# A nanobody against a DUF190 protein

The target is a DUF190 domain-containing protein from Methylothermaceae: MSQNHQLVRIYTLEGEAPVDDVLRFLHDEERVSGVTLIRAVAGYGDSGKLHTTALLSLSLQLPLIIEFFDTSERVAAVIPRLRERFELRHIVHWPVTVDAP

The starting nanobody, numbered sequentially along its chain: EVQLVESGGGLVQAGDSLRLSCTASGRTFGLSFMAWFRQAPGKEREFVSVIRVSRGKTDYADSVRGRFSISADSAKNTVYLQMNSLKPEDTAVYYCAVASYLDPDGRASLGSISHWGQGTQVTVSS

Predicted starting complex, target first:
Amino acid sequence: MSQNHQLVRIYTLEGEAPVDDVLRFLHDEERVSGVTLIRAVAGYGDSGKLHTTALLSLSLQLPLIIEFFDTSERVAAVIPRLRERFELRHIVHWPVTVDAP
Amino acid sequence: EVQLVESGGGLVQAGDSLRLSCTASGRTFGLSFMAWFRQAPGKEREFVSVIRVSRGKTDYADSVRGRFSISADSAKNTVYLQMNSLKPEDTAVYYCAVASYLDPDGRASLGSISHWGQGTQVTVSS
């Protein structure tokens, strides 16, 4: 009942991170409660280069966010394993309240 | 798109050393898992070594540990495989590869490879 939860967002670009493999890892190995992939229409990161649908070519690197939440204890265990398995630069997480039905 | 160009293969004698090079073009080299695989005649392609370029962390197949050394030069987008104390059983085509992730043991598997080089032949005579 008194478990704290964390929401996690992994910020990446289409084509940079192996998104399908990350989703499979979170689902099959870590068995987190749920995972959502969010595809953005625009954004920029450390490089400052804008990534947007306005540059529709053969290779388009749209911003992606892999998002999940779980108990704080689970998240604390999962993040180090994510970083060890994959080269993921921006993992952001923060406390959230989960309203169960 | 990532392109990998290997060089440095050749014919050497047992006990000799040889250094393979692989120059990568395309995406950020510093955020890559760079690997070497090899394939001997009639055998499946097998893992040799991997480097996590961002951290310089390396791993090796047991059969080459202590004899082979992987390194990277991010300024040149190049990964090297220094092969010392070569044996006839090291004869193979050596492939440079990019892995998308590591397995739990910290190595690269065939299933994790997103890009392959063309290969370079290494022949070790007795």

Every structure and binding outcome here is a prediction, with no measured affinity behind it.

## Around target Arg85 and Glu87

We begin with p.Phe33Tyr/p.Arg52Tyr. Binder Phe33 rests against target Phe86 and Glu87. Binder Arg52 hydrogen-bonds to the backbone of target Arg83, Glu84 and Phe86 and forms a salt bridge with Glu87. This mutant is predicted to fall far short of the running best, our starting design. No reliable pose emerges, plausibly because tyrosine cannot reproduce arginine's charged network.

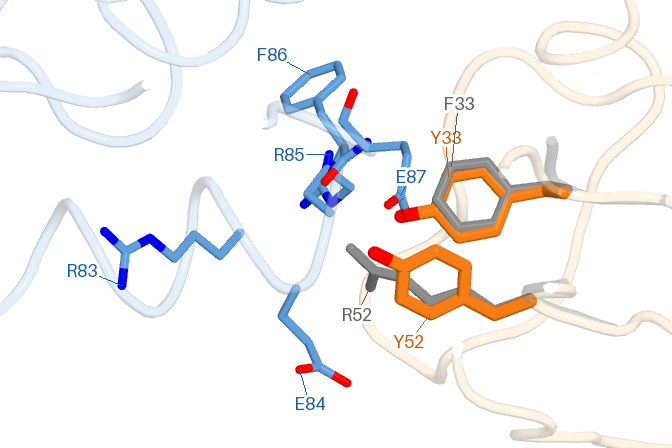
Binder p.Phe33Tyr/p.Arg52Tyr is overlaid on the earlier pose near target Arg83 to Glu87, with old side chains gray, new ones orange and target residues blue. Dashes in these pictures mark polar contacts in a single prediction; the description keeps to bonds found in a majority of the models.

Next is p.Leu31Gly/p.Leu102Phe. Binder Leu31 touches target Glu87 and Arg89, while Leu102 hydrogen-bonds through its backbone to target Arg85. Together, these replacements severely impair predicted binding. The binder's placement becomes uncertain: glycine may loosen CDR1, or phenylalanine may crowd those backbone bonds.

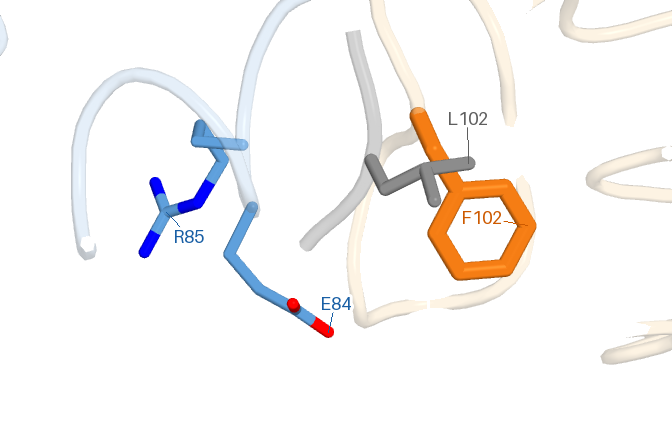
Binder p.Leu102Phe appears beside target Glu84 and Arg85.

In p.Arg27His/p.Pro104Ser, we replace Arg27, which bonds to target Gly15's backbone and touches Glu16, and Pro104, which leans on target Arg85. The predicted consequence is preserved binding. His27 makes no lasting contact and Ser104 only grazes Arg85, so the original contacts look dispensable.

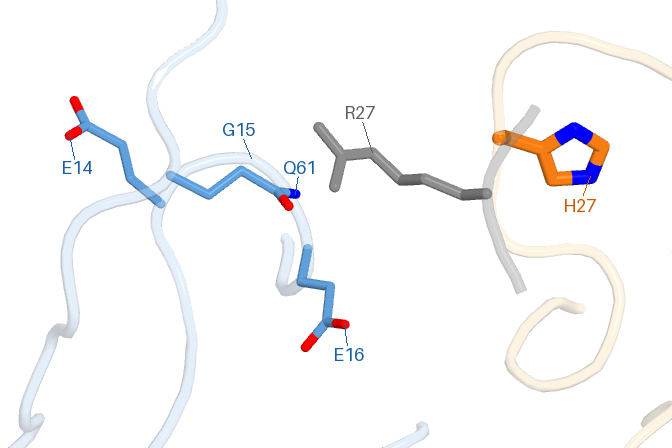
Binder p.Arg27His appears with target Glu14, Gly15, Glu16 and Gln61.

Now take p.Leu31Tyr/p.Ser54Val/p.Tyr101Gln. Besides Leu31, this changes Ser54, hydrogen-bonded to target Glu87, and Tyr101, which lies against target Asp21, Arg85 and Phe86. In the model, this mutant seems to bind less strongly than the running best. Its pose is unresolved; losing the aromatic ring or the serine hydroxyl could matter.

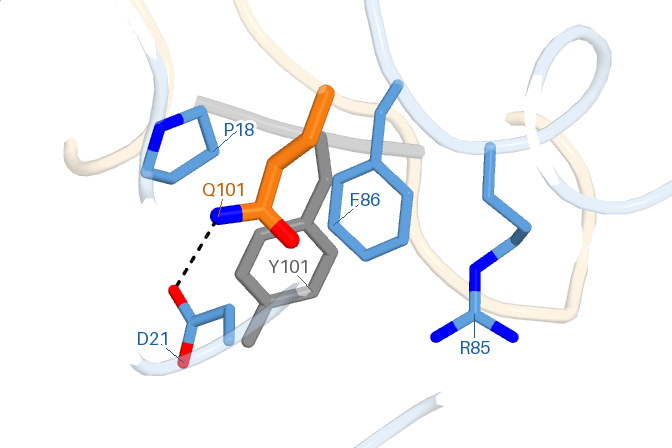
Binder p.Tyr101Gln appears with target Pro18, Asp21, Arg85 and Phe86.

With p.Leu31Met/p.Arg52Ile/p.Pro104Ala, we revisit the residues touching target Arg89 and Arg85, along with Arg52's network. Against the target, this mutant is predicted to perform far worse than the running best. No dependable complex appears. Isoleucine's side chain cannot donate hydrogen bonds, making it a suspect, though not an isolated one.

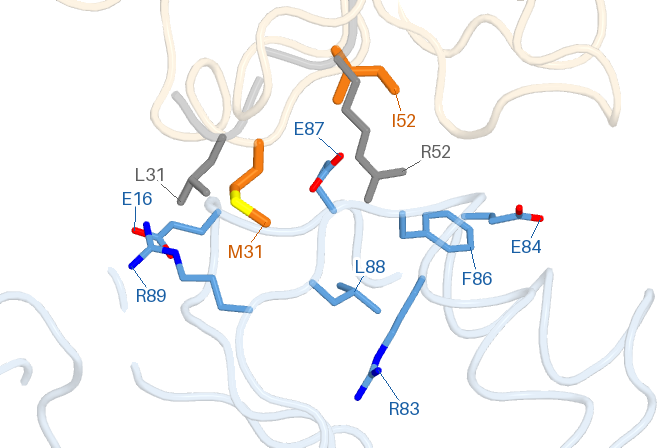
Binder p.Leu31Met/p.Arg52Ile appears with target Arg83, Glu84 and Phe86 to Arg89.

## CDR3 and the neighboring loops

The mutant p.Leu102Phe/p.Ile113Ser changes the backbone partner of target Arg85 and an isoleucine with no persistent target contact. It is expected to underperform the running best. Again the pose is uncertain. Phe102 is a recurring suspect, although Ile113 might support the loop from within.

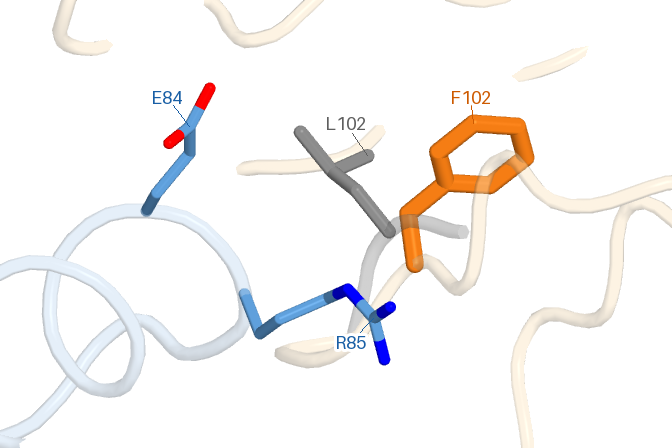
Binder p.Leu102Phe is drawn near target Glu84 and Arg85.

In p.Ser54Glu/p.Leu102Phe, the same Leu102 replacement accompanies a change to the serine bonded to target Glu87. Introducing the pair greatly impairs modelled binding. The binder finds no clear placement, and a carboxylate beside Glu87 would plausibly be repelled.

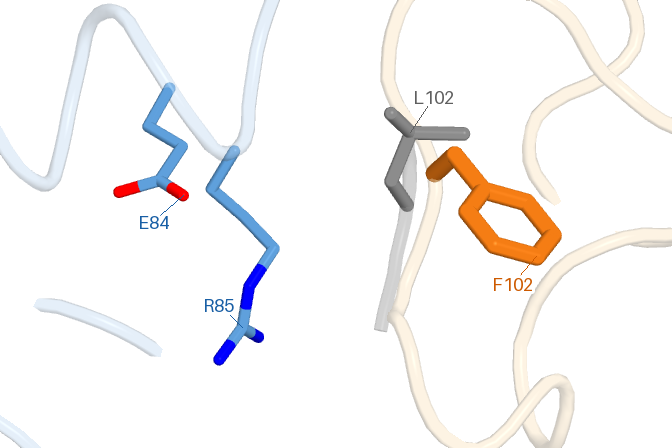
Target Glu84 and Arg85 are shown with binder p.Leu102Phe.

Consider p.Leu31Tyr/p.Ser100Thr/p.Pro104Arg, whose original residues touch target Glu87 and Arg89, Pro18, and Arg85, respectively. The computed consequence is essentially unchanged binding. Tyr31 just brushes Glu87, Thr100 keeps the Pro18 contact, and Arg104 forms a salt bridge with target Glu29. Binder Arg55 loses its bridge to target Glu84, so gains and losses may cancel.

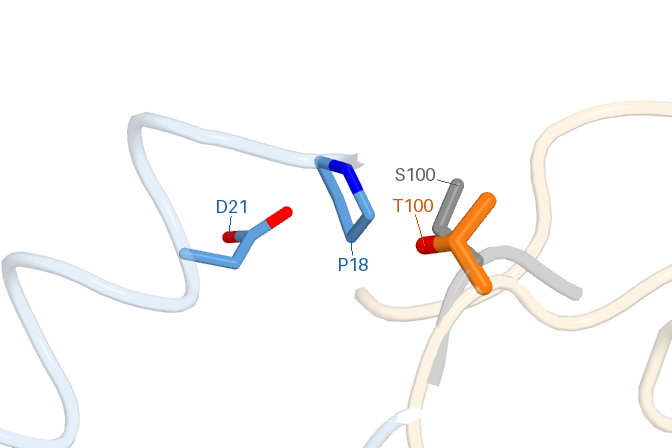
Binder p.Ser100Thr appears with target Pro18 and Asp21.

Next, p.Leu31Phe/p.Arg52Lys/p.Leu102Ile alters the contact with target Arg89, the arginine network and the partner of target Arg85. This mutant seems, by prediction, to bind much less strongly than the running best. No trustworthy pose results. Lysine keeps the charge but lacks arginine's broad hydrogen-bonding group, which may matter here.

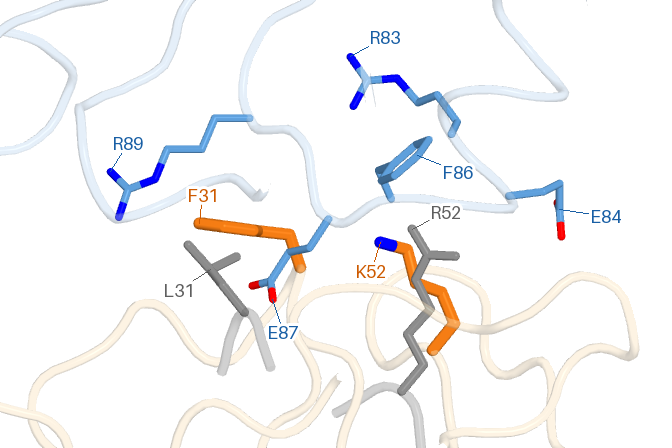
Binder p.Leu31Phe/p.Arg52Lys appears with target Arg83, Glu84, Phe86, Glu87 and Arg89.

In p.Arg55Lys/p.Leu102Phe, we change the residues paired with target Glu84 and Arg85. Its modelled performance is far worse than the running best, with no settled pose. Since Arg55's salt bridge was lost earlier without evident cost, suspicion leans toward Phe102.

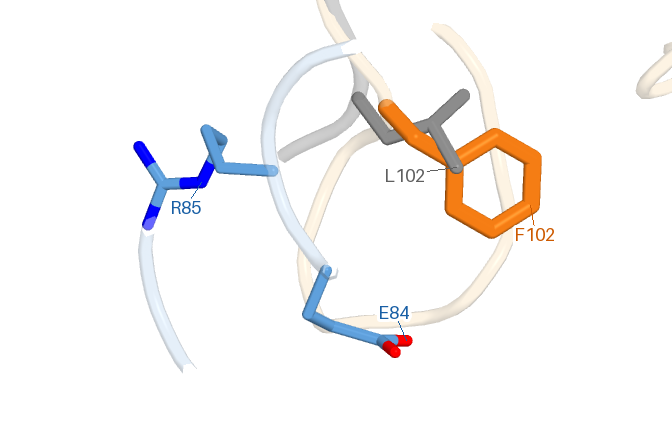
Binder p.Leu102Phe is shown alongside target Glu84 and Arg85.

The mutant p.Arg52Asp/p.Leu102Trp changes both residues that bond to the target backbone between Arg83 and Phe86. It is predicted to underperform the running best by a wide margin. Its placement is unreliable; aspartate may repel Glu87, and tryptophan may be too bulky.

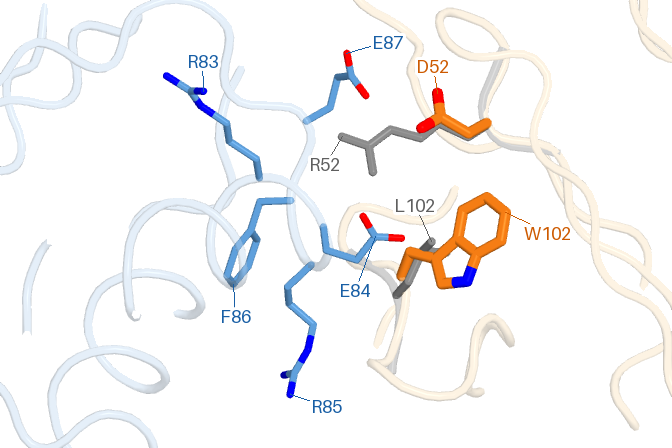
Binder p.Arg52Asp/p.Leu102Trp is overlaid on the earlier pose near target Arg83 to Glu87.

## Target residues Leu13 to Asp21 and the Glu87 loop

We turn to p.Arg27Leu/p.Leu31Val/p.Ser100Lys. The original residues contact target Gly15 and Glu16, Glu87 and Arg89, and Pro18, respectively. Together, the replacements improve predicted binding, and all three carry forward as the running best. Leu27 has no stable contact, and Val31 retains only Glu87. Lys100 still lies against Pro18 and adds a salt bridge to target Asp21. That bridge is a likely contributor, though no mutant isolates it.

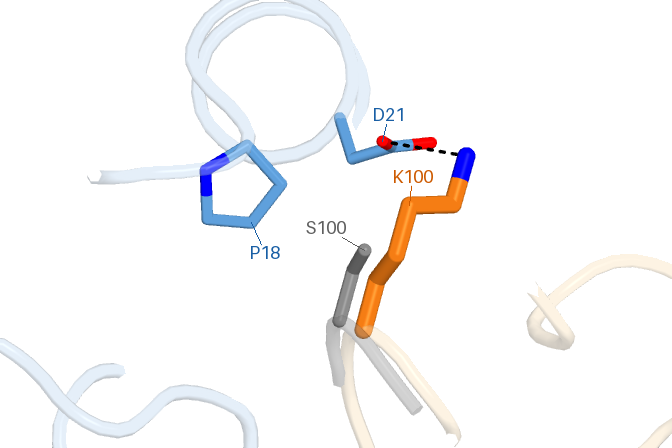
Binder p.Ser100Lys appears with target Pro18 and Asp21.

On this background comes p.Ser54Lys/p.Tyr101Phe. Ser54 hydrogen-bonds to target Glu87, and Tyr101 now touches target Asp21 and Phe86. The predicted consequence is strengthened binding, so both replacements join the running best. Lys54 rests against Glu87, perhaps suiting the acidic surroundings, and Phe101 keeps the ring's contacts without a hydroxyl. Elsewhere, binder Phe29 settles against target Leu13, Gly15 and Glu16, while Val31 loses Glu87 and Arg55 loses its bridge to Glu84. The gain may partly reflect this rearrangement.

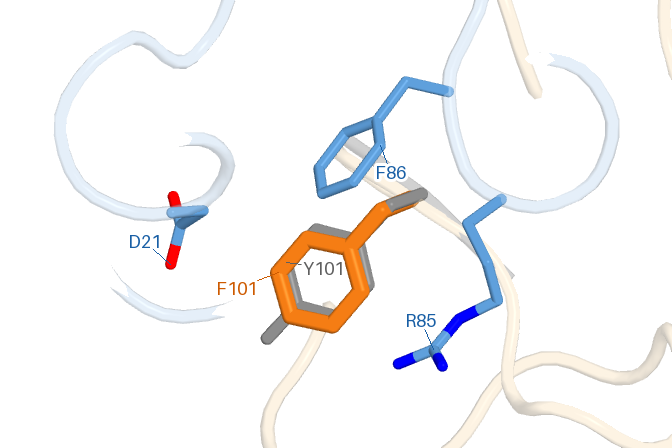
Binder p.Tyr101Phe appears with target Asp21, Arg85 and Phe86.

Now consider p.Phe29Tyr/p.Lys100Asn/p.Pro104Glu. Binder Phe29 touches target Leu13, Gly15, Glu16 and Gln61; Lys100 contacts Pro18 and Asp21; Pro104 meets Arg85. The modelled mutant seems to bind far less strongly than the running best. Tyr29 keeps only Gly15 and Glu16, Asn100 keeps Pro18 but loses the salt bridge, and Glu104 approaches the like-charged target Glu29. Each could contribute.

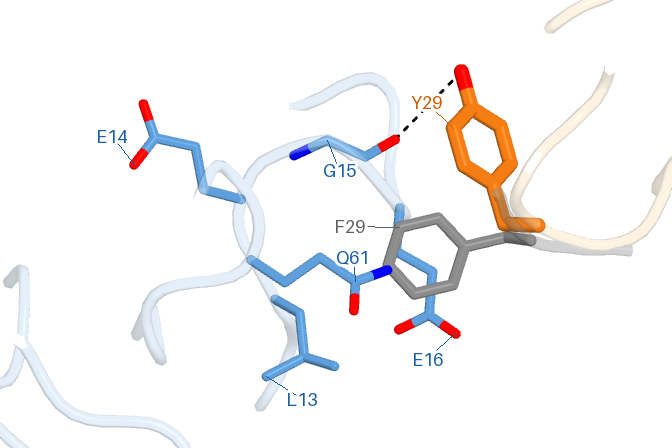
Binder p.Phe29Tyr appears with target Leu13 to Glu16 and Gln61.

With p.Phe33Leu/p.Leu102Ile, we change the ring against target Phe86 and Glu87 and the backbone partner of target Arg85. Predicted performance is far worse than the running best. Ile102 keeps the backbone bonds, but Leu33 loses Phe86, and binder Phe29 leaves Leu13, Gly15 and Glu16. New contacts from binder Thr28 and Val31 to target Glu16, and from Lys100 to Asp21, apparently do not compensate for the lost aromatic packing.

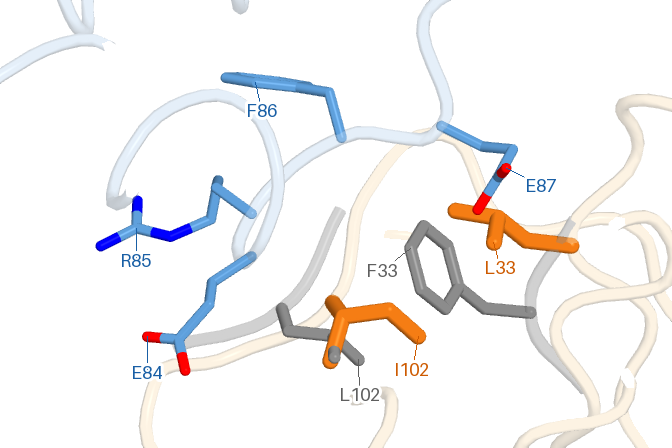
Binder p.Phe33Leu/p.Leu102Ile appears with target Glu84 to Glu87.

In p.Thr28Leu/p.Phe29Arg/p.Arg52Glu, we replace a threonine that skims target Gln61, the ring beside target Leu13, and the arginine bridging to target Glu87. This mutant is expected to underperform the running best badly. No credible pose remains, possibly reflecting both charge reversal at 52 and lost packing at 29.

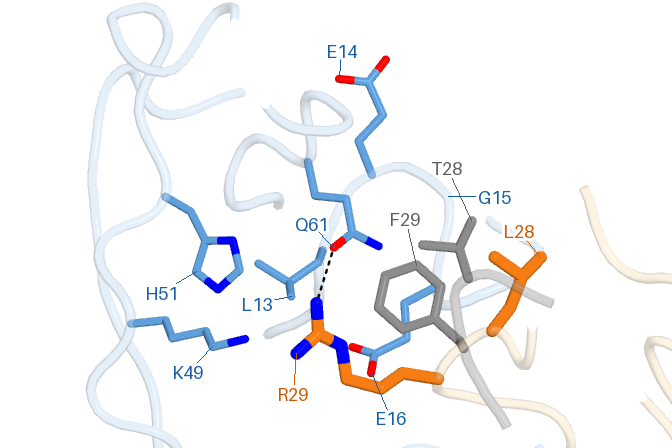
Binder p.Thr28Leu/p.Phe29Arg appears with target Leu13 to Glu16, Lys49, His51 and Gln61.

## The interface as a whole

The best design carries p.Arg27Leu/p.Leu31Val/p.Ser54Lys/p.Ser100Lys/p.Tyr101Phe. It is predicted to bind far better than the start, with moderate confidence in its interface.

Its sequence is: EVQLVESGGGLVQAGDSLRLSCTASGLTFGVSFMAWFRQAPGKEREFVSVIRVKRGKTDYADSVRGRFSISADSAKNTVYLQMNSLKPEDTAVYYCAVAKFLDPDGRASLGSISHWGQGTQVTVSS

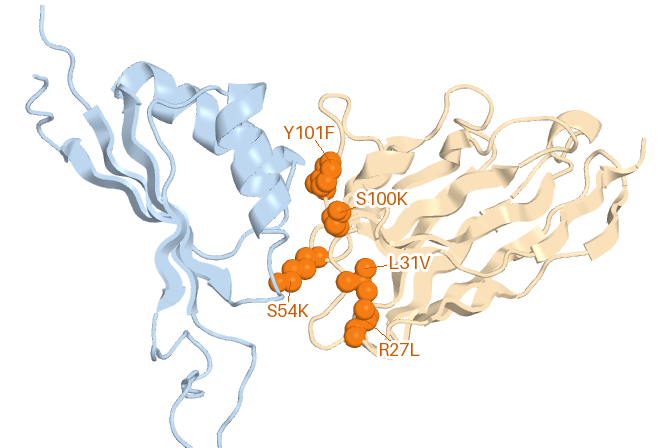
The final complex shows the target in pale blue, the binder in pale orange and side chains that differ from the start as orange spheres.

So what does this target want? The predictions favor positive side chains facing its acidic residues: binder Arg52 at Glu87 and the adjacent backbone, Lys54 beside Glu87, Lys57 at Glu84, and Lys100 at Asp21. They favor aromatic rings at binder positions 33 and 101, against target Phe86, and phenylalanine at 29, against the patch around Leu13. Leucine is favored at 102, where the backbone bonds to target Arg85. Positions 27, 31 and 104 appear more tolerant.

The predictions argue against replacing Arg52, even with lysine, against aromatic or beta-branched residues at 102, and against acidic residues at 52, 54 or 104. Because every mutant combines replacements, these preferences remain inferences.